# Fitting a nanobody to bacterial acyl carrier protein

A helical surface that mixes hydrophobic side chains with carboxylates poses a double problem: a binder has to cover the nonpolar groups without stripping water from charges it cannot pair. Bacterial acyl carrier protein presented such a site to the nanobody considered here. All structures and binding effects below were computed, not measured.

Target sequence: MAGDVRERVIKVVAETLNLEAGQIHDESKFVEDLGAESMQSVELIAAFEEEFDIEMDEEEALDVKTVGKAVDFIAAHLD

Starting nanobody: EVQLVESGGRLVRTGGSLRLSCAASGFTISDYDMGWFRQAPGKEREVVAAIDSDDDDTWHADFVKGRFTISRDNAKNTVYLQMNSLKPEDTAVYYCAAFKFEDNWVTGFYWGQGTQVTVSS

Here is the predicted structure of the unmutated complex.
């Protein structure tokens, strides 16, 4: 099977926010817990779109403010 | 219908100058933070410059600092990127984007289709 969506999300988040994978958990909030700044939120959305070849609109971007929600959203769009 | 249309990308020689334009329709650019991104072949899209909706404060990435200047003309609903002292490593597709943020998280965004800039030696 292709790589785990969760593992790929964690890798993208770690690279974009300059974090170690061990700091990243399902309940982690990108801004409040992981310290994402405004332009980093844009970079995260762009990186998710590129990594998974998906498009996210305004409402969808608002729904993925945590790692777990991002994983859920992306997994739903890969099937 | 919301649209961002980039223009002005072309082939230029090293050391040359180029001005990119991004015309917006369907929304008012003064309500948004605006930015330019670029993507070279085989590389990730990276932020080049941004301009704040509130006070026109600007930010430029270190790799373009002193060479590129973002600006906007709210009357024409258009954003610009003035590119000076161009280098071959500036070769990329350049994208215009509009963003809104709440509490450091993007709450609205639009991307343009991109314009190709090629810098030859």
């Amino acid at each position: 099977m292709a790589g785990d969506v969760r593992e790929r999300v964690i890798k993208v988040v770690a690279e974009t926010l300059n974090l170690e994978a061990g700091q990243i958990h399902d309940e982690s909030k990108f801004v409040e817990d992981l310290g994402a700044e405004s332009m980093q939120s844009v970079e995260l959305i762009a990186a998710f779109e590129e990594e998974f070849d998906i498009e996210m609109d305004e409402e969808e971007a608002l729904d993925v403010k945590t790692v777990g929600k991002a994983v859920d959203f992306i997994a739903a769009h890969l099937d | 219908e919301v649209q961002l249309v980039e223009s002005g990308g072309r082939l230029v020689r090293t050391g040359g100058s180029l001005r990119l334009s991004c015309a917006a329709s369907g929304f008012t650019i003064s309500d948004y933070d605006m930015g330019w991104f670029r993507q070279a072949p085989g590389k990730e899209r990276e932020v080049v410059a941004a301009i704040d909706s509130d006070d026109d404060d600007t930010w430029h990435a270190d790799f373009v600092k002193g060479r590129f200047t973002i600006s906007r003309d709210n009357a024409k609903n258009t954003v610009y990127l003035q590119m000076n002292s161009l280098k071959p490593e500036d070769t990329a597709v350049y994208y215009c984007a509009a963003f809104k943020f709440e509490d450091n998280w993007v709450t609205g965004f639009y991307w343009g289709q991109g314009t190709q800039v090629t810098v030859s030696s």

Residues are numbered sequentially along each chain, without an antibody numbering scheme. Each step mutated the best design so far, and only predicted improvements were carried forward.

## Step 1: E102D

Binder E102, in the CDR3 loop, had no steady target contact. When it was shortened to aspartate, predicted binding stayed put. D102 found no partner either, which probably explains the indifference, and E102 remained.

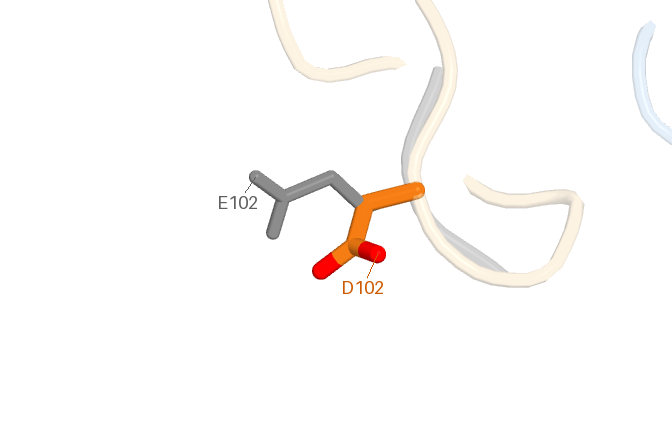
E102D is shown with the old side chain gray and the new one orange; target residues, blue in other close-ups, are too distant to appear. Dashes in these pictures mark polar contacts in a single prediction; the text follows the consensus of the predictions, so the two can differ.

## Step 2: F99W + V106P + F109I

In CDR3, F99 touched target V42, V106 met target S41 and V42, and F109 lay against target I45, M56, D57 and A61. The prediction was that the three mutations strengthened binding, and they were kept. W99 additionally reached target M39, P106 gained target I45 but lost a backbone hydrogen bond to S41, and I109 settled on target I45 and A46. Together they probably fitted this helix better.

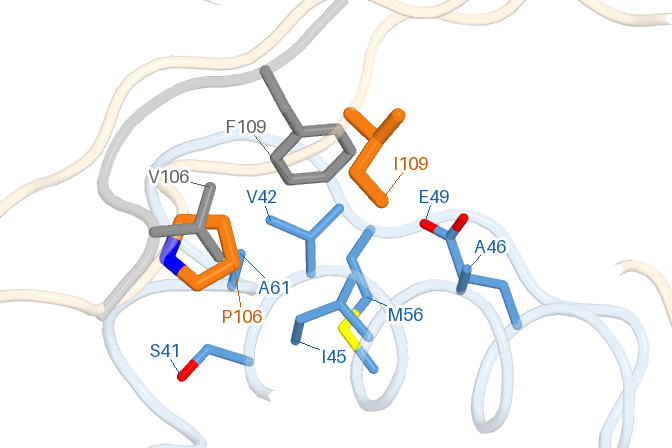
V106P and F109I are shown with target S41, V42, I45, A46 and M56.

## Step 3: A50S + E102K + G108H

Binder A50, in CDR2, touched target M39, E102 now rested on target L62, and G108 grazed target M56, D57 and A61. Under these mutations the modelled interface became neither stronger nor weaker, so they were dropped. S50 and K102 kept the same partners, while H108 lay along target E55 to E58 and hydrogen-bonded to the M56 backbone. Contacts lost at binder positions 104 to 106 may have offset that gain.

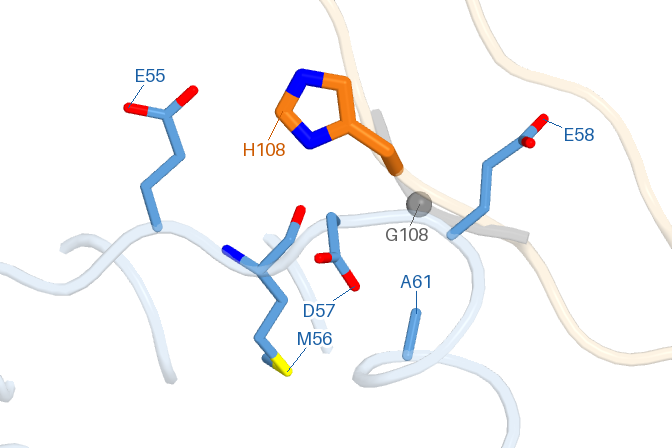
G108H is shown with target E55, M56, D57, E58 and A61.

## Step 4: W59L

Binder W59, in CDR2, rested against target M39. With leucine there, predicted binding held level, and W59 stayed. L59 only brushed the methionine, suggesting that this contact contributed little.

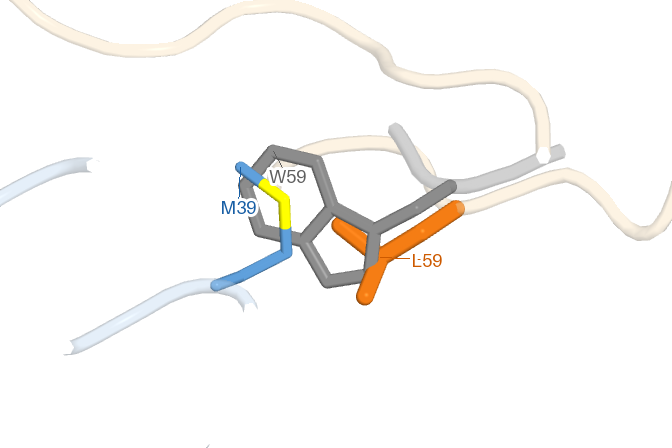
W59L is shown beside target M39.

## Step 5: I29F

Binder I29, in CDR1, made no lasting target contact. Phenylalanine was predicted to strengthen binding and was adopted. F29 also lacked a target partner, and binder N104 lost its backbone hydrogen bond to target S41, so the contacts do not explain the gain.

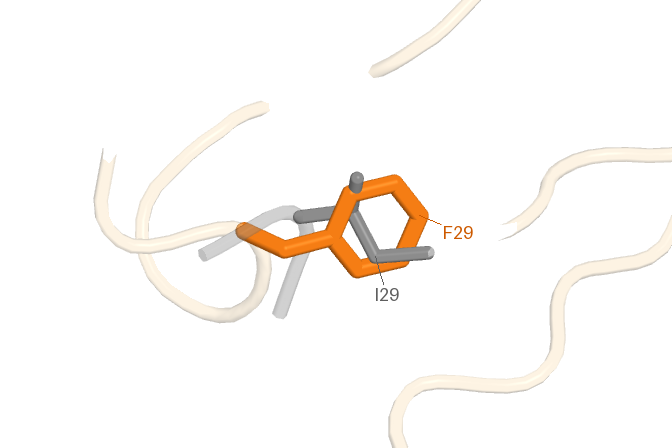
I29F is shown with no target residue near enough to draw.

## Step 6: N104Y + T107V + G108R

Binder N104 grazed target V31 and S41, and G108 skimmed the target around D57. Binder T107 touched target L62 and shared backbone hydrogen bonds with E59 and A61. The mutations made the modelled interface weaker and were rejected. R108 formed a salt bridge with target E55, but Y104 remained loosely engaged and V107 lacked the backbone bonds, a loss that may have outweighed the new pairing.

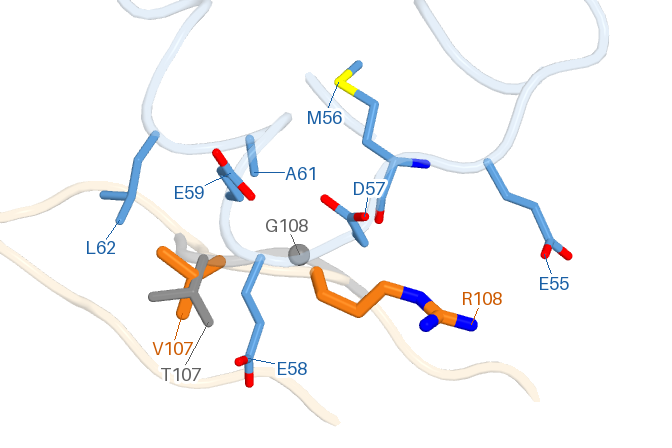
T107V and G108R are shown with target E55, E58, E59, A61 and L62.

## Step 7: Y110R

Binder Y110, at the end of CDR3, scarcely reached target E58. When it became arginine, predicted binding did not move, and tyrosine stayed. R110 made no steady contact, so its charge apparently went unused.

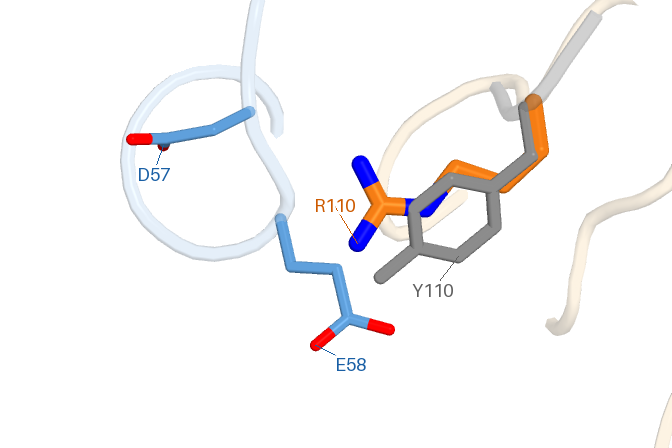
Y110R is shown near target D57 and E58.

## Step 8: T107D + Y110N

Binder T107 lay on target L62 and bonded to the adjacent backbone, while Y110 grazed target E58. The pair of mutations was predicted to weaken binding greatly and was discarded. No reliable bound arrangement emerged, so repulsion between D107 and the target's acidic side chains is only a possible explanation.

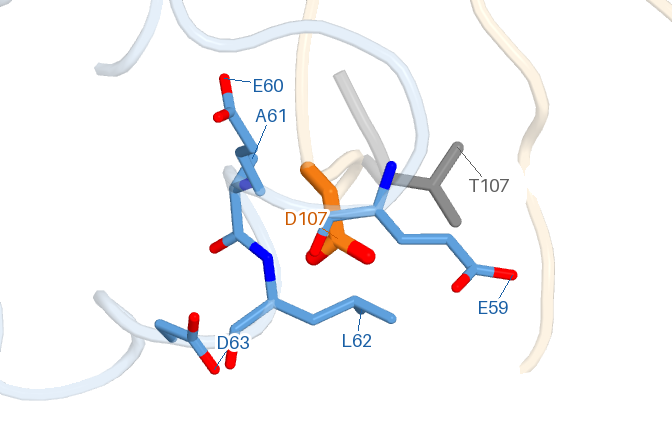
T107D, laid onto the earlier design's pose, is shown with target E59, E60, A61, L62 and D63.

## Step 9: W99M + W105F + T107N

Binder W99 covered target M39 and V42, and T107 touched target L62. Binder W105 sat among target F30, V31, S41, I45, L62, V64 and K65, hydrogen-bonding to the A61 backbone. Under these mutations the computed interface became far weaker, and none was kept. M99 retained its partners, but N107 lost threonine's backbone bonds, and F105 lost target I45, L62 and the bond to A61. Phenylalanine's smaller ring, lacking an NH donor, plausibly contributed.

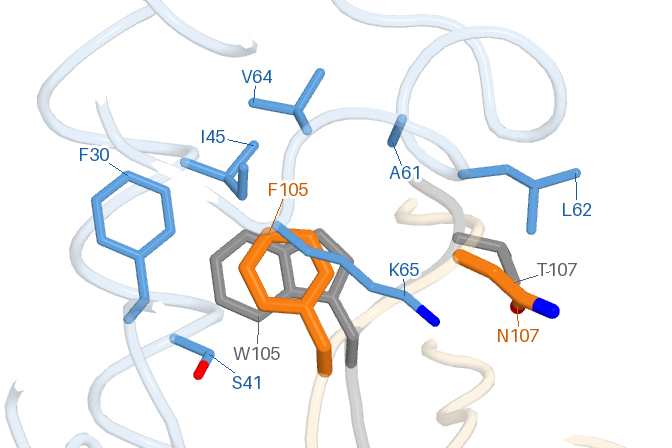
W105F and T107N are shown with target F30, I45, A61, L62 and V64.

## Step 10: D103G + N104K

Binder D103 lightly touched target K65, as N104 did target V31 and S41. With both mutated, predicted binding went up, and the pair was carried forward. G103 only grazed target S38, but K104 lay against target V31, formed a salt bridge with E37 and restored the backbone hydrogen bond to S41. Removing an acid and adding a base probably suited this acidic surface.

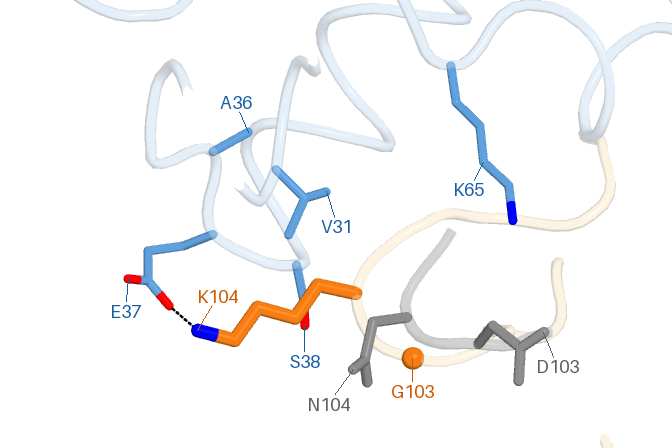
D103G and N104K are shown with target V31, E37, S38 and K65.

## Step 11: W59E + W105Y + P106L

Binder W59 touched target M39, W105 occupied the pocket around target F30, L44 and V64, and P106 met target S41, V42 and I45. These mutations were predicted to weaken binding severely and were dropped. L106 kept its partners, but binder E59 hardly reached the methionine, Y105 shifted to target V31, E32 and K65, and K104 lost its salt bridge. The vacated pocket was a likely cost.

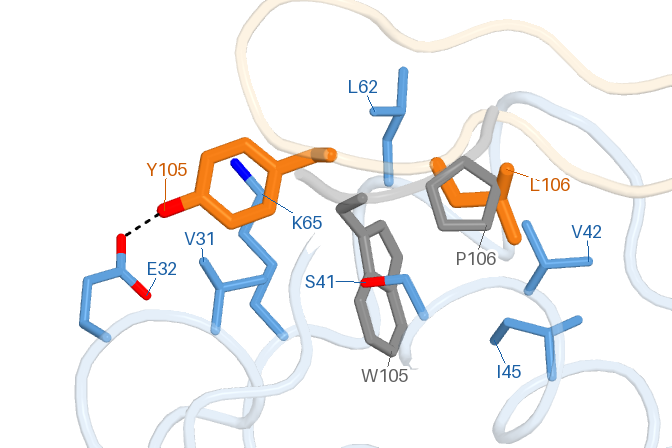
W105Y and P106L are shown with target V31, E32, V42, I45 and K65.

## Step 12: E102D + K104N

Binder E102 now touched target L62 and paired with K65, while binder K104 paired with target E37. Under the double mutation the modelled interface became weaker, so both original residues stayed. D102 had no steady partner, and N104 merely brushed target V31 and E32. Losing the salt bridges probably mattered; E102 had formed none in step 1.

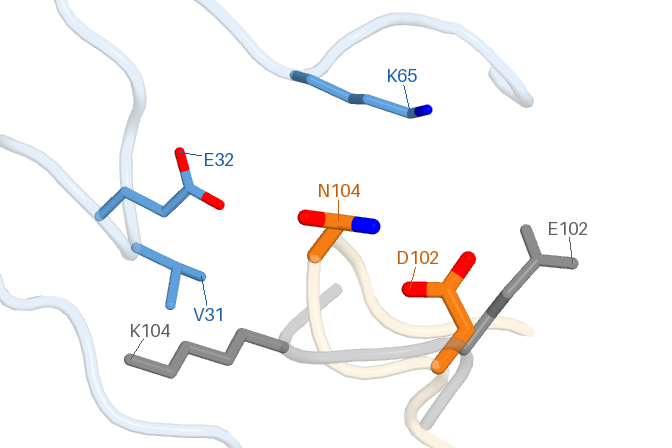
E102D and K104N are shown with target V31, E32 and K65, the old binder laid onto the new pose.

## Step 13: W99F + I109F

Binder W99 covered target M39 and V42, and I109 covered target I45 and A46. When both reverted to phenylalanine, predicted binding went down sharply, and the reversions were rejected. F99 kept the same partners, whereas F109 exchanged target A46 for M56 and A61, and binder W105 lost target L62. The W99 and I109 combination may have helped seat the loop.

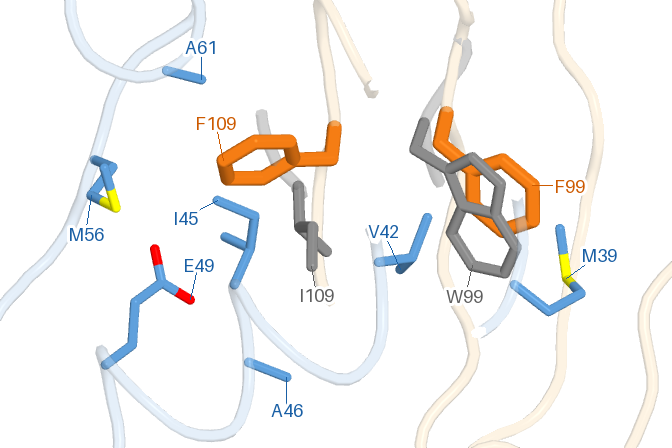
W99F and I109F are shown with target M39, V42, I45, A46, M56 and A61.

## Step 14: P106V

Binder P106 lay against target S41, V42 and I45. Restoring valine was predicted to weaken binding, so proline remained. V106 kept those contacts and even added a backbone hydrogen bond to target S41, suggesting that proline's advantage lay in restraining the loop.

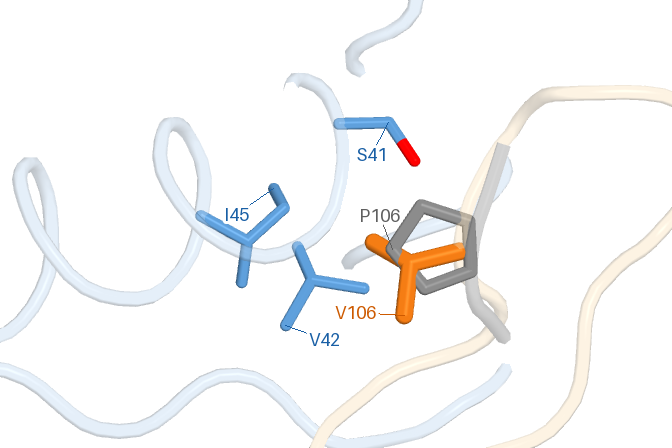
P106V is shown with target S41, V42 and I45.

## Step 15: G103S + T107K + G108W

Binder G103 and G108 grazed target S38 and A61, respectively, and T107 rested on target L62. The mutations left the computed interface far weaker and were discarded. W108 reached target D57 and E58, but S103 and K107 made only glancing contacts, K104 lost its salt bridge, and E102 and W105 lost target L62. Replacing both glycines may have distorted the loop.

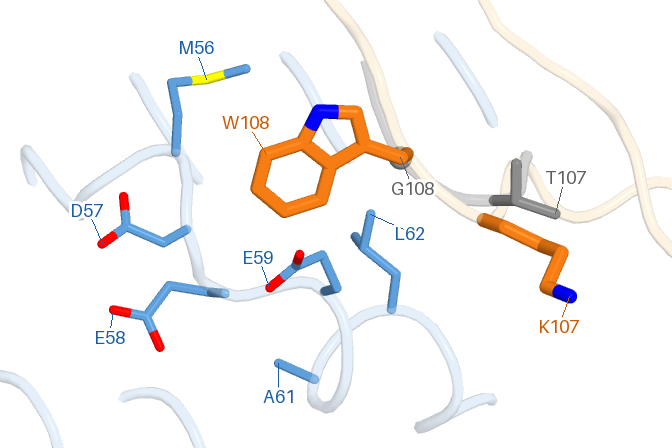
T107K and G108W are shown with target D57, E58, A61 and L62.

## Step 16: F101L + K104H + P106I

Binder F101 touched target S38 and V42, K104 paired with target E37, and P106 met target S41, V42 and I45. With all three mutated, predicted binding fell steeply, and none was retained. L101 lost target V42, H104 traded the salt bridge for a hydrogen bond to target S38, and I106 kept proline's partners. Losses in packing, charge pairing and rigidity probably accumulated.

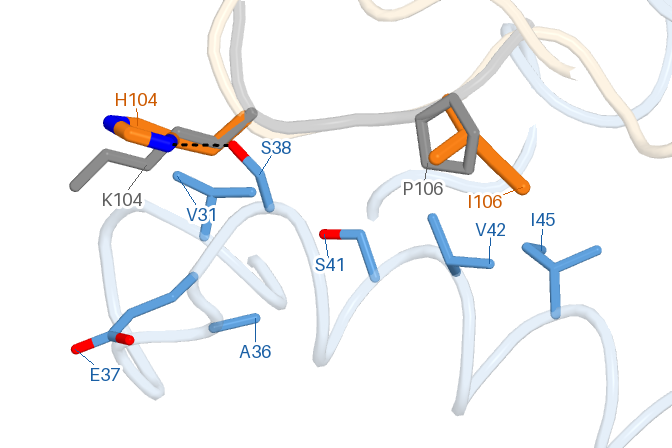
K104H and P106I are shown with target V31, E37, S38, S41, V42 and I45.

## Step 17: F101Q + K104N

Binder F101 covered target S38 and V42, while K104 engaged target V31, E37 and S41. The two amides were predicted to weaken binding and were set aside. Q101 hydrogen-bonded to target S38 but left V42, and N104 lacked the salt bridge. The new hydrogen bonding apparently did not repay those losses.

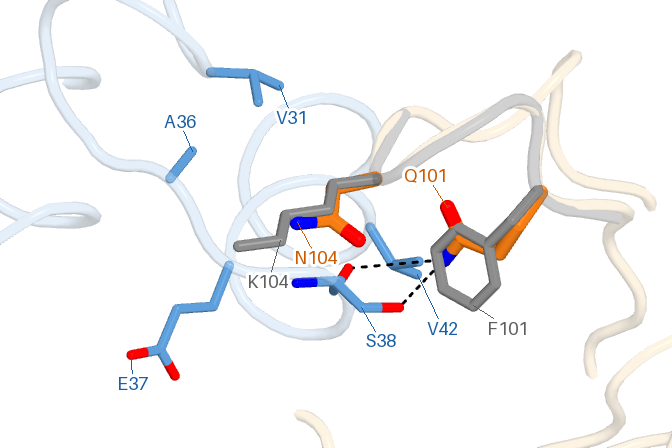
F101Q and K104N are shown with target V31, E37, S38 and V42.

## Step 18: D55L + T107R + Y110R

Binder D55, in CDR2, had no steady partner, T107 touched target L62, and Y110 now hydrogen-bonded to target E58. Under these mutations the modelled interface became stronger, and all were kept. R107 preserved the contact with target L62 and formed a salt bridge with E58, which R110 only grazed; L55 found no partner. The new bridge and a less negative binder were plausible causes, although no mutation was isolated here.

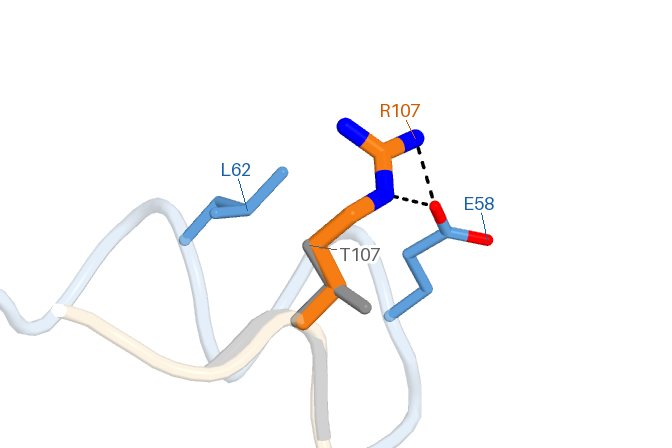
T107R is shown with target E58 and L62.

## Step 19: W59Y

Binder W59 still lay against target M39. With tyrosine in its place, predicted binding stayed put, and tryptophan remained. Y59 made the same contact, consistent with a tolerant position.

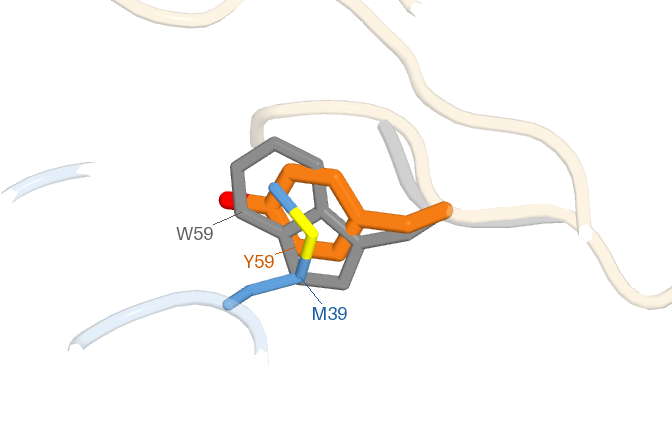
W59Y is shown beside target M39.

## I29F + D55L + F99W + D103G + N104K + V106P + T107R + F109I + Y110R

The design from step 18 was the best overall. It was predicted to bind far better than the starting nanobody, with a confidently modelled interface.

Final nanobody: EVQLVESGGRLVRTGGSLRLSCAASGFTFSDYDMGWFRQAPGKEREVVAAIDSDLDDTWHADFVKGRFTISRDNAKNTVYLQMNSLKPEDTAVYYCAAWKFEGKWPRGIRWGQGTQVTVSS

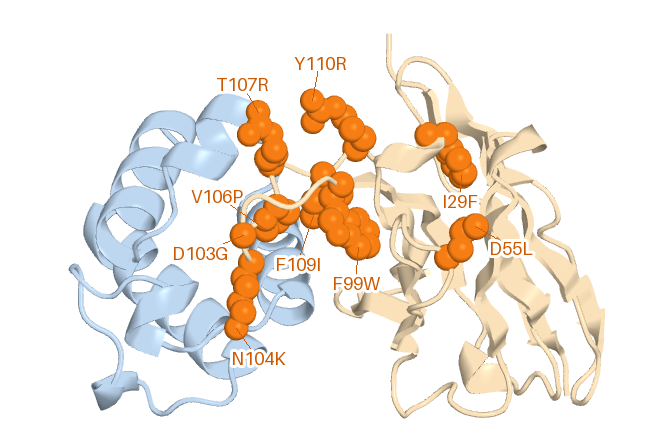
The final complex is shown with the target pale blue, the binder pale orange and the mutated side chains as orange spheres.

The predictions favored a hydrophobic CDR3 core. Binder W105 filled the pocket by target F30, L44 and V64 while bonding to the A61 backbone. Binder W99, F101, P106 and I109 covered the target helix from S38 to A46 with two aromatic side chains, a rigid ring and a branched aliphatic group, supported by framework F37 and W111. Of these preferences, only proline was tested alone. Binder position 59 tolerated leucine or tyrosine, and F29 helped for no evident reason.

Around that core, the predictions favored basic side chains that reached a carboxylate: binder K104 to target E37, and binder R107 to target E58. Added positive charge or extra contacts did not suffice by themselves. The combinations to avoid were those that shrank the ring at binder position 105, restored phenylalanine at both 99 and 109, gave up P106 or the K104 salt bridge, put an acid at 107, or replaced both G103 and G108.